User:
Target, a type II toxin-antitoxin system RelE/ParE family toxin from Maricaulis: MKVVRLSSFDRNARKAGVTEGLVADLARRLVEDPTVGDVIKGTGGVRKIRFALPGRGRSGGGRAIYLALVVEETIFLILAYKKASQEDLTAEQKKRIRALVEELKR
Starting antibody Fv, heavy and light chains: VH: DVQLQESGPGLVKPSQSLSLTCTVTGYSITSGYSWNWIRQFPGNELEWMGYINYDGNTDYNPSLKSRISITRDTSKNQFFLQLNPVTTEDTATYYCARDKGFTSSLEYWGQGTLVTVSA VL: DIKMTQSPSLMSASPGEKVTMTCSASSSINLVYWYQQKPRSSPKPWIYLTNRLASGVPARFSGSGSGTSYSLTISSMEAEDAATYYCQQYVNYQATFGAGTKLEIK

Predicted structure:
Amino acid sequence: MKVVRLSSFDRNARKAGVTEGLVADLARRLVEDPTVGDVIKGTGGVRKIRFALPGRGRSGGGRAIYLALVVEETIFLILAYKKASQEDLTAEQKKRIRALVEELKR
Amino acid sequence: DVQLQESGPGLVKPSQSLSLTCTVTGYSITSGYSWNWIRQFPGNELEWMGYINYDGNTDYNPSLKSRISITRDTSKNQFFLQLNPVTTEDTATYYCARDKGFTSSLEYWGQGTLVTVSA
Amino acid sequence: DIKMTQSPSLMSASPGEKVTMTCSASSSINLVYWYQQKPRSSPKPWIYLTNRLASGVPARFSGSGSGTSYSLTISSMEAEDAATYYCQQYVNYQATFGAGTKLEIK
């Protein structure tokens, strides 16, 4: 299994406070079990994976949401964001992700 | 068809401000993607300068961060580069470009505009 | 701060020759992008996500690599392939280009 981090994932991971160590942990879990997380309906198989962020202060760090797709022997890390900053993908976001999925499956 | 076109003065004096416009047709700059400025020096070296994202957020090359501003006018579907102050080292061909979204390849480029900084 | 080094800066090849040029990073990076530029033209996307061809790029082109070392290969040189090729990657969410490899036809 090969892990490919899309540029959108890297940009959003920084904004969400996701460290390289957390990304390595996510990648390891996905290599061990590519079925981790819930499939997002309408995306052509993109999975939503939730990870706890390291705590900061008394309340802790919150949660990060990762979007990933498995195609054959490759895991694509598409997006990362804080749960509090985005609840659900919009219809337009799903359309763009669907187009990306079709491109990646070629 | 998505098209980008750079415009602005071709000659700027040192210590003044460089201002360029990118006019976009065929896609709304608020609908998606990042909207980038790249320059190419006389020796052909390329330098990414920064972008304004579809949601209005910006990110800049740290080497330019004290001098650069990227803004937009969504009603005209345009985004802008300001570089202030400039020196002769800022002489270059300036391109605007849109990325390909998630993969971030710089997919559509303008034809470029030469800006000479000379006394 | 990551430096991208392209090698060689200038090369020539006869029609039909295999061409390989390299792009090296000062530390490990995730993905590389390649652009082709001809005189008086803007750069064109050529290879993205390290090994995927942009639309309209001939199948004789390929990309490969990981970590700090990446390459663009032309299996059989054609006259139209004479151009300058730039590699590019994102470091801390910011694009960084190599200095280019100029490829000439013999």
Both chains are numbered sequentially. What does the binding site look like, and how does the antibody sit on it?

Advisor: No binder here has been made or tested; structures and binding effects alike are computed. The target's site mixes positive charge (R5, R11, R14, K15, R96, R106) with nonpolar surface (V4, L6, I78, L79, I97, L100, L104), plus acidic E103. In the starting model, heavy F102 is the central contact, packing on S8, I78, R96, I97 and L100. Beside it, heavy D99 forms a salt bridge with R11 and heavy K100 one with E103. The light chain covers the other side: N30 reaches R5, L31 packs on V4, Y48 meets E103, and R52 hydrogen-bonds to the backbone of L104. Below, "the parent" means the best design so far.

User: The first step combines heavy S34Y in CDR-H1 with heavy T103I in CDR-H3. How does it fare?

Advisor: Predicted affinity is higher, so this becomes the parent. S34 has no steady target contact, whereas Y34 packs on R11. T103 only grazes S7 and L100; I103 packs firmly on L100. Heavy S104 also gains hydrogen bonds to S7. Isoleucine's larger nonpolar surface probably suits L100, but the two substitutions are not separated.

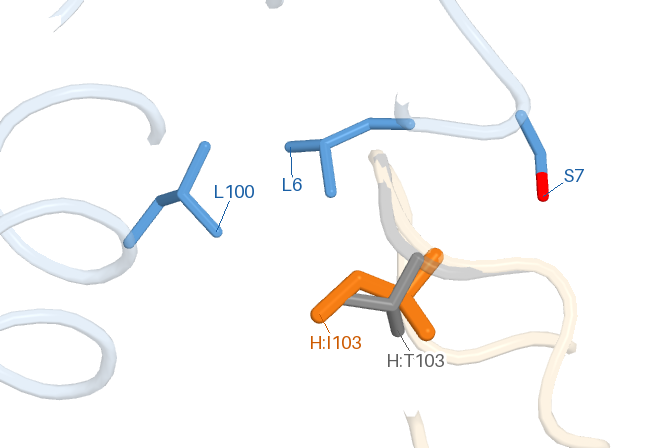
Heavy T103I near target L6, S7 and L100, with the old side chain gray, the new one orange and the target blue. The close-ups each come from a single predicted structure, whose polar contacts are dashed; the text goes by what most predictions agree on, which may be fewer bonds.

User: Next come heavy S104A in CDR-H3 and light V91S and Y93G in CDR-L3. What changes?

Advisor: The trio is predicted to be helpful and is carried forward. A104 keeps the backbone hydrogen bond to S7 but gives up the serine side chain's bonds to S7 and R11. Light position 91 has no steady contact before or after. Y93 packs on R11 and R14, while G93 hardly meets R14. The listed contacts mostly shrink, so they don't explain the gain.

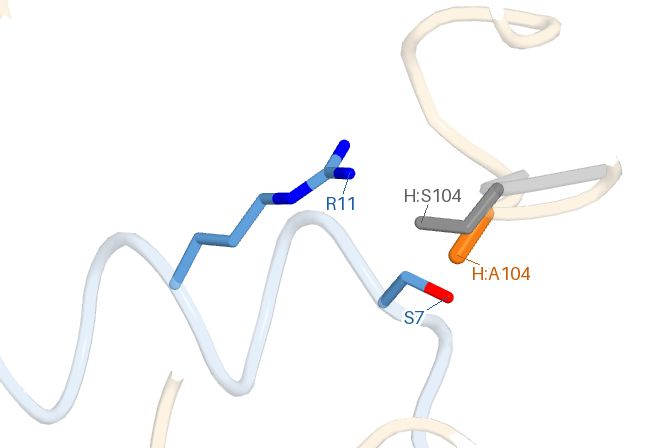
Heavy S104A beside target S7 and R11.

User: From that parent, a step makes heavy I103L and light R52F, the latter in CDR-L2. What is the result?

Advisor: This pair ranks far lower in the predictions, and the parent stays. In the parent, I103 packs on L100, while R52 packs on L104 and its side chain hydrogen-bonds to the backbone of E103 and L104. The variant has no reliable modelled pose, so its new contacts can't be read. One likely factor is that phenylalanine cannot replace arginine's hydrogen bonds.

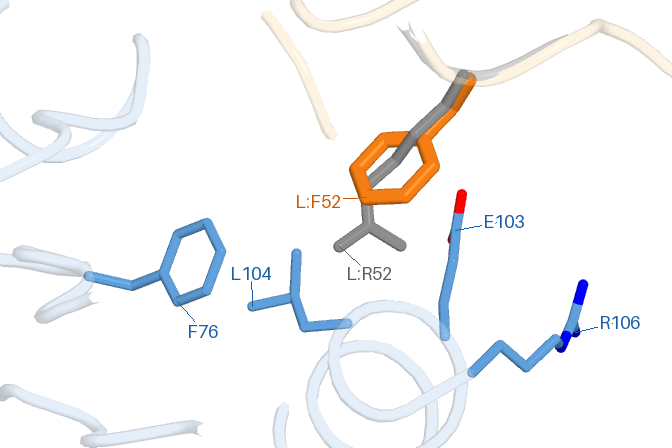
Light R52F laid onto the parent's pose, near target F76, E103, L104 and R106.

User: What about heavy Y34V with heavy I103K?

Advisor: Predicted to be very harmful; the parent is unchanged. Y34 packs on R11 and I103 on L100, but the model finds no dependable placement for the variant. A charged lysine is probably a poor match for nonpolar L100, though Y34V may contribute too.

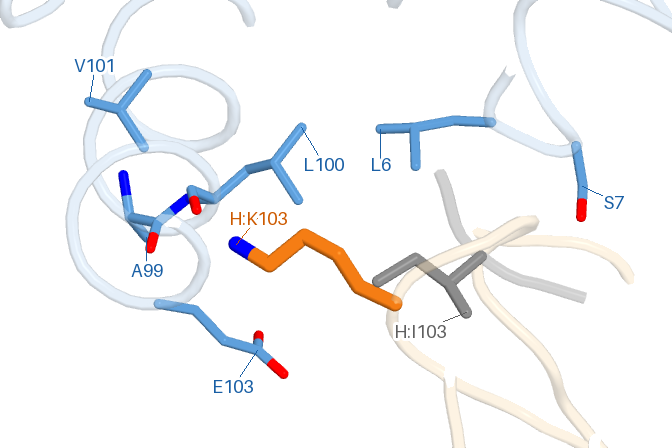
Heavy I103K laid onto the parent's pose, near target L6, S7, A99, L100, V101 and E103.

User: The next step has four substitutions: heavy F102V and A104V, and light N30T and Y33V in CDR-L1. How does it rank?

Advisor: Far lower than the parent, by prediction, so none is kept. F102 packs on S8, I78, L79, R96, I97 and L100; V102 keeps only S8 and L100, though its backbone still pairs with S7 and S8. V104 retains its backbone bond to S7 and packs there. T30 still hydrogen-bonds to R5's backbone but packs on V4 instead of R5, and V33 loses tyrosine's hydrogen bond to S7. Valine's smaller side chain at 102 is a plausible part of the loss.

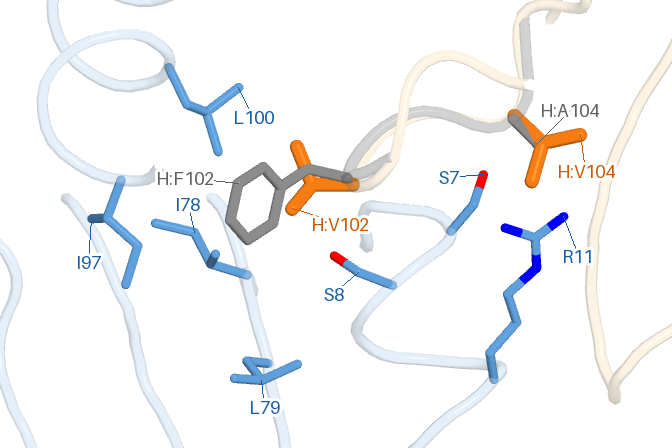
Heavy F102V and A104V near target S7, S8, R11, I78, L79, I97 and L100.

User: Now three light-chain substitutions: L31F and Y33F in CDR-L1, and Y48G in the framework. Helpful or harmful?

Advisor: Harmful, according to the predictions, and the parent remains. F31 keeps V4 and adds L6, but F33 loses the hydrogen bond to S7 and barely meets it. Y48 packs on and hydrogen-bonds to E103; G48 does neither. Elsewhere, R52 stops packing on L104, while N30 gains V4. Glycine has no side chain to meet E103, which may outweigh the extra packing at 31.

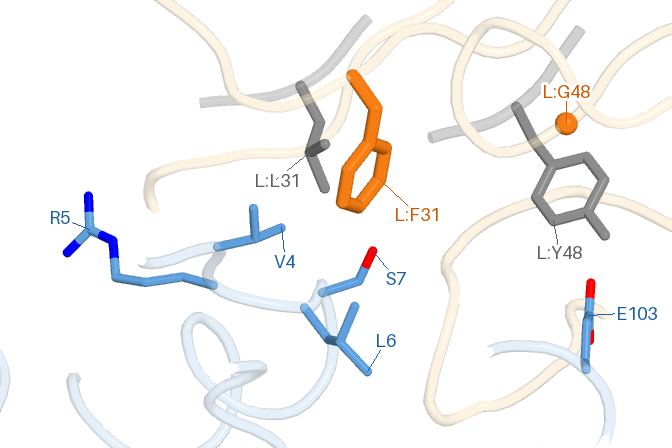
Light L31F and Y48G near target V4, R5, L6, S7 and E103.

User: A step pairs heavy Y51R in CDR-H2 with light L49I in CDR-L2. Where does that land?

Advisor: Below the parent in predicted affinity, so it is dropped. Y51 sits lightly against R11; R51 places a second positive charge there, and heavy D99 loses its salt bridge with R11. Light I49 leaves its weak contacts with L6 and L104 and packs on F76. I103 gains L6, and light R52 gains a hydrogen bond to R106's backbone. Charge repulsion at R11 is a reasonable suspect.

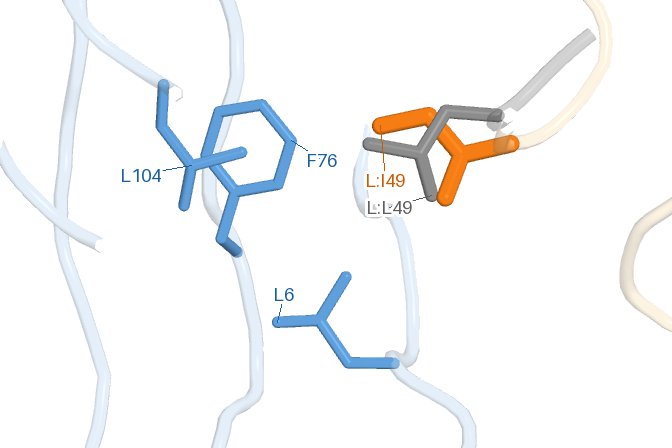
Light L49I near target L6, F76 and L104.

User: Next, heavy Y33G in CDR-H1 and A104N, with light N30V and N92Y. What is predicted?

Advisor: Much lower affinity; the parent holds. Before the change, Y33 lightly touches R96, A104's backbone bonds to S7, N30 packs on R5 and bonds to its backbone, and N92 brushes R14. No trustworthy pose emerges afterwards. Valine at light 30 cannot make asparagine's side-chain hydrogen bond, which may contribute, but four changes came together.

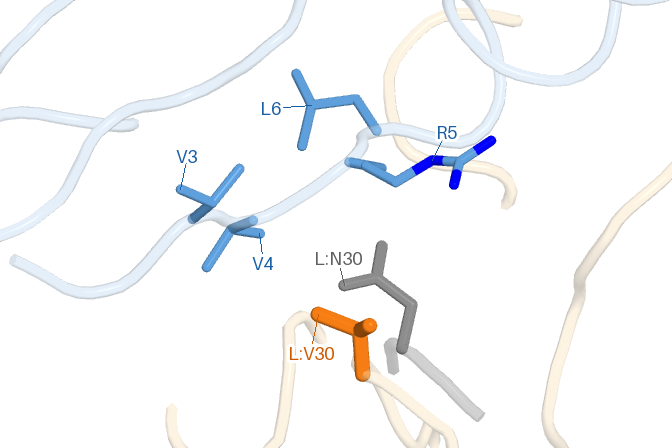
Light N30V near target V3, V4, R5 and L6.

User: Heavy Y34S and I103T restore the starting residues, alongside heavy N53D in CDR-H2 and light A95V in CDR-L3. Does this move the ranking?

Advisor: Hardly: it is predicted to be about neutral, and the parent is kept. S34 only grazes R11, and T103 trades packing on L100 for a backbone hydrogen bond to S7. Positions 53 and 95 have no steady contact either way. G101 loses its backbone bond to R11, and light Y48 stops packing on E103. The new bond to S7 may offset some losses. Either way, Y34 and I103 don't look indispensable in this background.

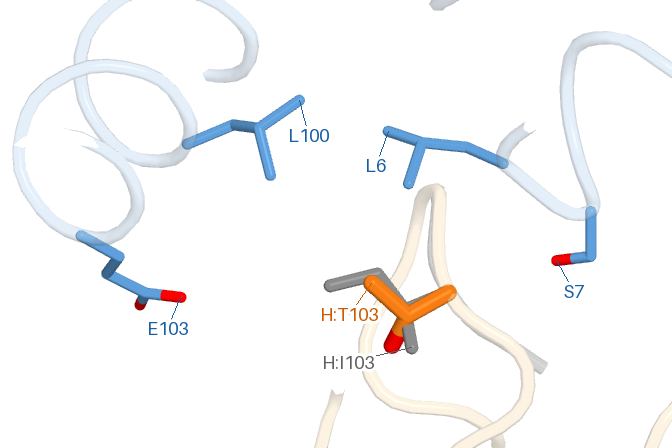
Heavy I103T near target L6, S7, L100 and E103.

User: What follows from heavy G32L, Y34R and I103G with light Y33D?

Advisor: A large predicted drop in rank, leaving the parent in place. The parent has G32 lightly touching R96, Y34 packing on R11, I103 packing on L100 and light Y33 hydrogen-bonding to S7. The variant yields no clear pose to compare. Arginine at 34 would bring positive charge near R11, a probable handicap, but the blame can't be divided.

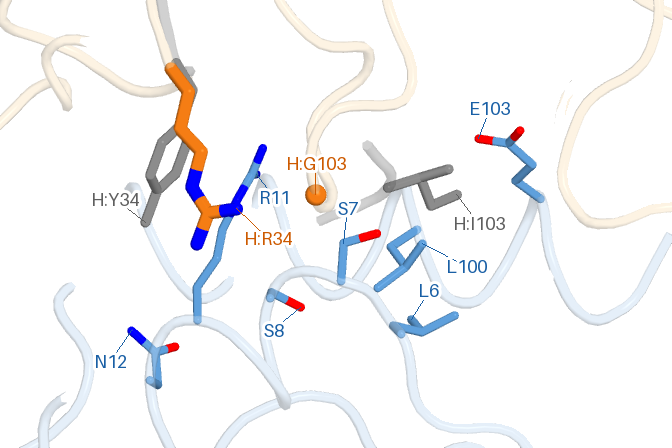
Heavy Y34R and I103G laid onto the parent's pose, near target L6, S7, S8, R11, N12, L100 and E103.

User: Consider heavy Y34W, D59T in CDR-H2 and F102D together.

Advisor: Strongly harmful, by prediction; the parent survives. W34 still packs on R11, but T59 loses aspartate's salt bridge with R14. D102 keeps S8 and L100 while losing I78, L79, R96 and I97. Y51 gains R11, G101 gains a backbone pairing with S8, and light N30 gains V4, none of which rescues the step. Aspartate's charge likely suits the nonpolar surface under F102 badly.

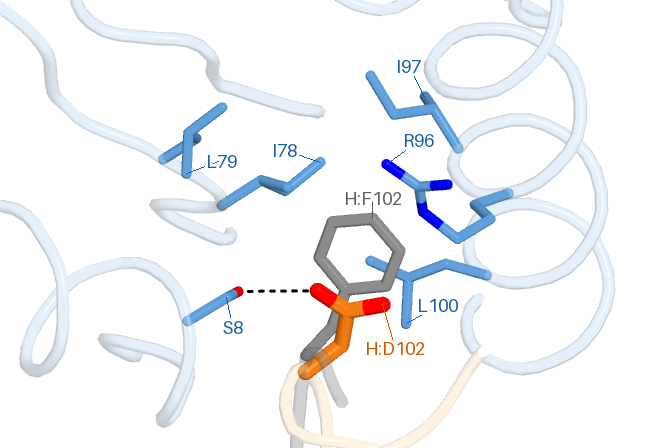
Heavy F102D near target S8, I78, L79, R96, I97 and L100.

User: Heavy S31L in CDR-H1 and D99L in CDR-H3 come next. Is the pair tolerated?

Advisor: No, it is predicted to rank far below the parent, which stays. L31 shifts from a faint touch on R96 to packing on E92. L99 has no steady contact, so the salt bridge from D99 to R11 is gone. Heavy F102 also stops packing on S8, and light R52 loses its bond to E103's backbone, although light L49 now packs on L6. Uncharged leucine cannot pair with R11, a likely contributor.

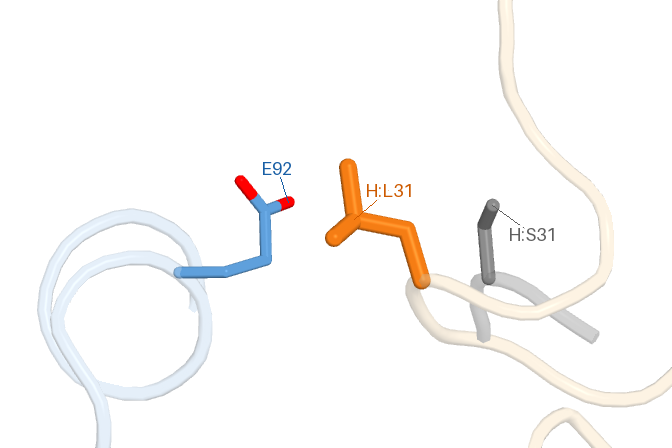
Heavy S31L near target E92.

User: D99L appears again, this time with heavy Y34K and F102Y. What happens?

Advisor: Predicted affinity is again much lower, and the parent is retained. Y34 packs on R11, D99 bridges to it, and F102 fills the central contact, but no convincing pose is found for the variant. Putting lysine near R11 while removing a nearby negative charge probably hurts. F102Y cannot be judged separately.

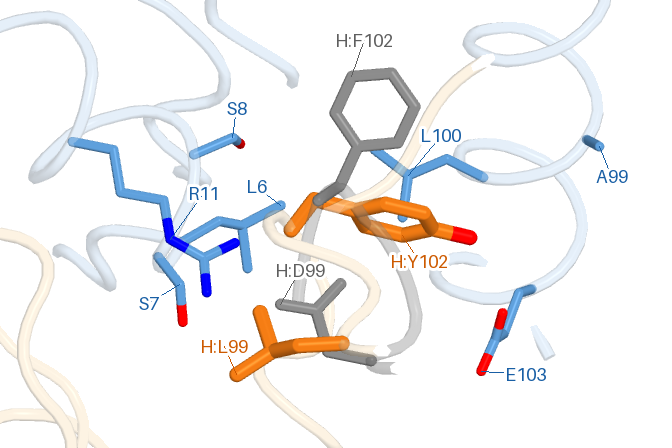
Heavy F102Y and D99L laid onto the parent's pose, near target L6, S7, S8, R11, A99, L100 and E103.

User: The following step has heavy G32Q, K100R and G101E, plus light N30E. How does it compare?

Advisor: It ranks higher in the predictions and becomes the new parent. Q32 packs on R96, which G32 barely touches. R100 preserves lysine's salt bridge with E103. E101 exchanges glycine's backbone bond to R11 for a salt bridge with R96. Light E30 keeps its packing on R5 and the bond to R5's backbone, then adds V4 packing and a salt bridge with R5. F102's backbone gains a bond to S7, while light Y33 loses its own. Two new acids opposite arginines plausibly help, though no substitution is isolated.

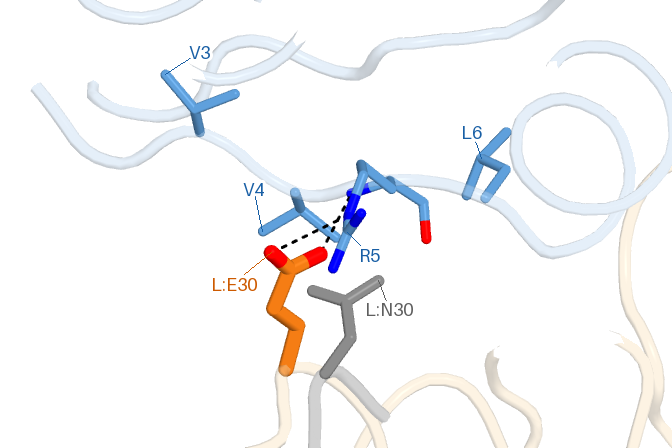
Light N30E near target V3, V4, R5 and L6.

User: On this parent, what do heavy Y34R and A104T do with light Y48D and L49F?

Advisor: Together they are predicted to be severely harmful, so the parent stays. R34 swaps packing on R11 for a hydrogen bond to S7, and T104 keeps the backbone bond to S7. F49 packs on L6, L100, E103 and L104, yet D48 puts negative charge near E103. D99 loses R11, I103 loses L100, and R52 loses its packing on L104. Repulsion between D48 and E103 is one likely cause.

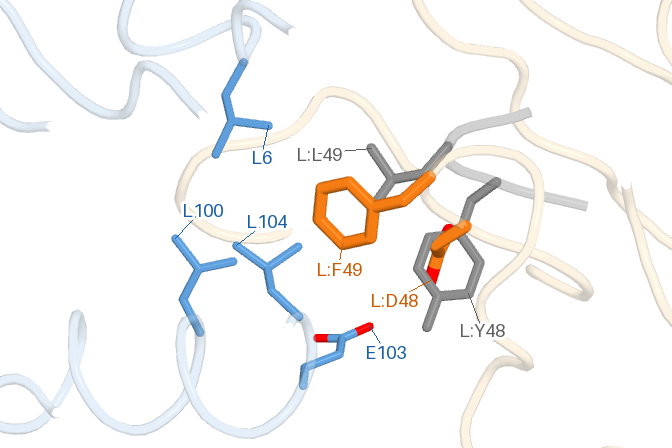
Light L49F and Y48D near target L6, L100, E103 and L104.

User: And heavy Y34I, D59R, D99E and I103N?

Advisor: No real change in predicted affinity; the parent is kept. I34 still packs on R11, and E99 maintains the salt bridge there. R59 packs on R14 despite the like charge, while D55 gains a salt bridge with K15. N103 gives up L100 for a faint touch on S7, and light Y90 loses its packing on R11. Glutamate preserves aspartate's charge at 99, which may help the set hold level.

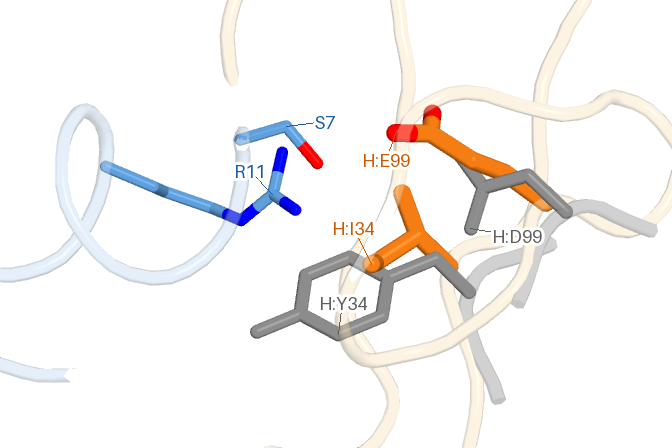
Heavy D99E and Y34I near target S7 and R11.

User: How about heavy F102I and A104G with light L49V?

Advisor: These rank lower by prediction and are not carried on. I102 keeps S8, L100 and the backbone pairing with S7 and S8, and gains L6, but loses I78, L79, R96 and I97. G104 loses the backbone bond to S7, and V49 only grazes L6. E101 also loses its salt bridge with R96, and R52 its bond to E103's backbone. Isoleucine is smaller than phenylalanine and not aromatic, a plausible reason for the reduced contact.

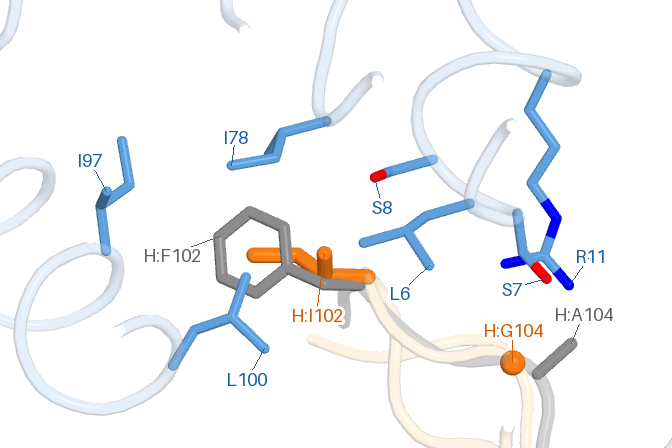
Heavy F102I and A104G near target L6, S7, S8, R11, I78, I97 and L100.

User: Then heavy D59E with light Y90F in CDR-L3?

Advisor: The pair is predicted to be harmless but no improvement, so the parent stands. E59 keeps the salt bridge with R14. F90 still packs on S7, D10 and R11, losing only tyrosine's hydrogen bond to R11. I103 trades packing on L100 for a backbone bond to S7. Both replacements resemble the originals in charge or aromaticity, which fits the flat result.

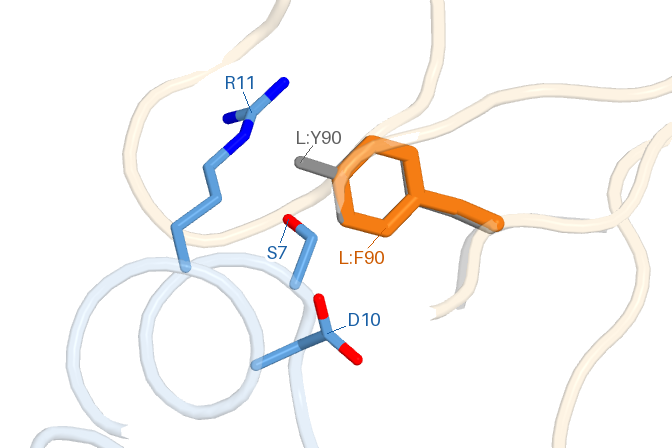
Light Y90F near target S7, D10 and R11.

User: Which design is best overall?

Advisor: The parent established by heavy G32Q, K100R and G101E with light N30E. It also carries heavy S34Y, T103I and S104A, and light V91S and Y93G. Its predicted affinity is far higher than the starting antibody's.
Best design, heavy and light chains: VH: DVQLQESGPGLVKPSQSLSLTCTVTGYSITSQYYWNWIRQFPGNELEWMGYINYDGNTDYNPSLKSRISITRDTSKNQFFLQLNPVTTEDTATYYCARDREFIASLEYWGQGTLVTVSA VL: DIKMTQSPSLMSASPGEKVTMTCSASSSIELVYWYQQKPRSSPKPWIYLTNRLASGVPARFSGSGSGTSYSLTISSMEAEDAATYYCQQYSNGQATFGAGTKLEIK

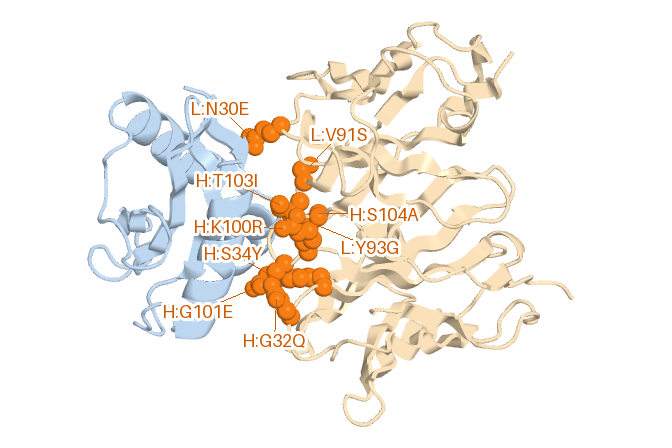
The whole complex, target pale blue and binder pale orange, with side chains that differ from the start as orange spheres.

User: So what does this target want from a binder?

Advisor: Above all, the predictions favor phenylalanine at heavy 102, against S8, I78, L79, R96, I97 and L100. Valine, isoleucine, aspartate and tyrosine there all sit in lower-ranked steps, though always with other changes.

Around it, the target's arginines favor acids: heavy D99 for R11, heavy E101 for R96 and light E30 for R5. Glutamate at 99 appears in a level step, leucine in two very poor ones. Heavy D59 meets R14, but this contact seems less critical, since a step with arginine there also holds level. For E103, keep a positive residue at heavy 100 and tyrosine at light 48; steps with glycine or aspartate at 48 fall.

Small alanine at heavy 104 is favored, with its backbone bonded to S7; steps with valine, asparagine, threonine or glycine all rank lower. Light R52 is worth keeping for its bonds to the backbone of E103 and L104, although its one replacement was tested alongside another change.

Heavy 34 and 103 are more forgiving. Tyrosine and isoleucine serve well, but serine or isoleucine at 34, and threonine or asparagine at 103, occur in level steps. Avoid added positive charge near R11, at heavy 34 or 51, and lysine at heavy 103. These cautions come from combined substitutions, so they are leanings in the predictions rather than proven rules.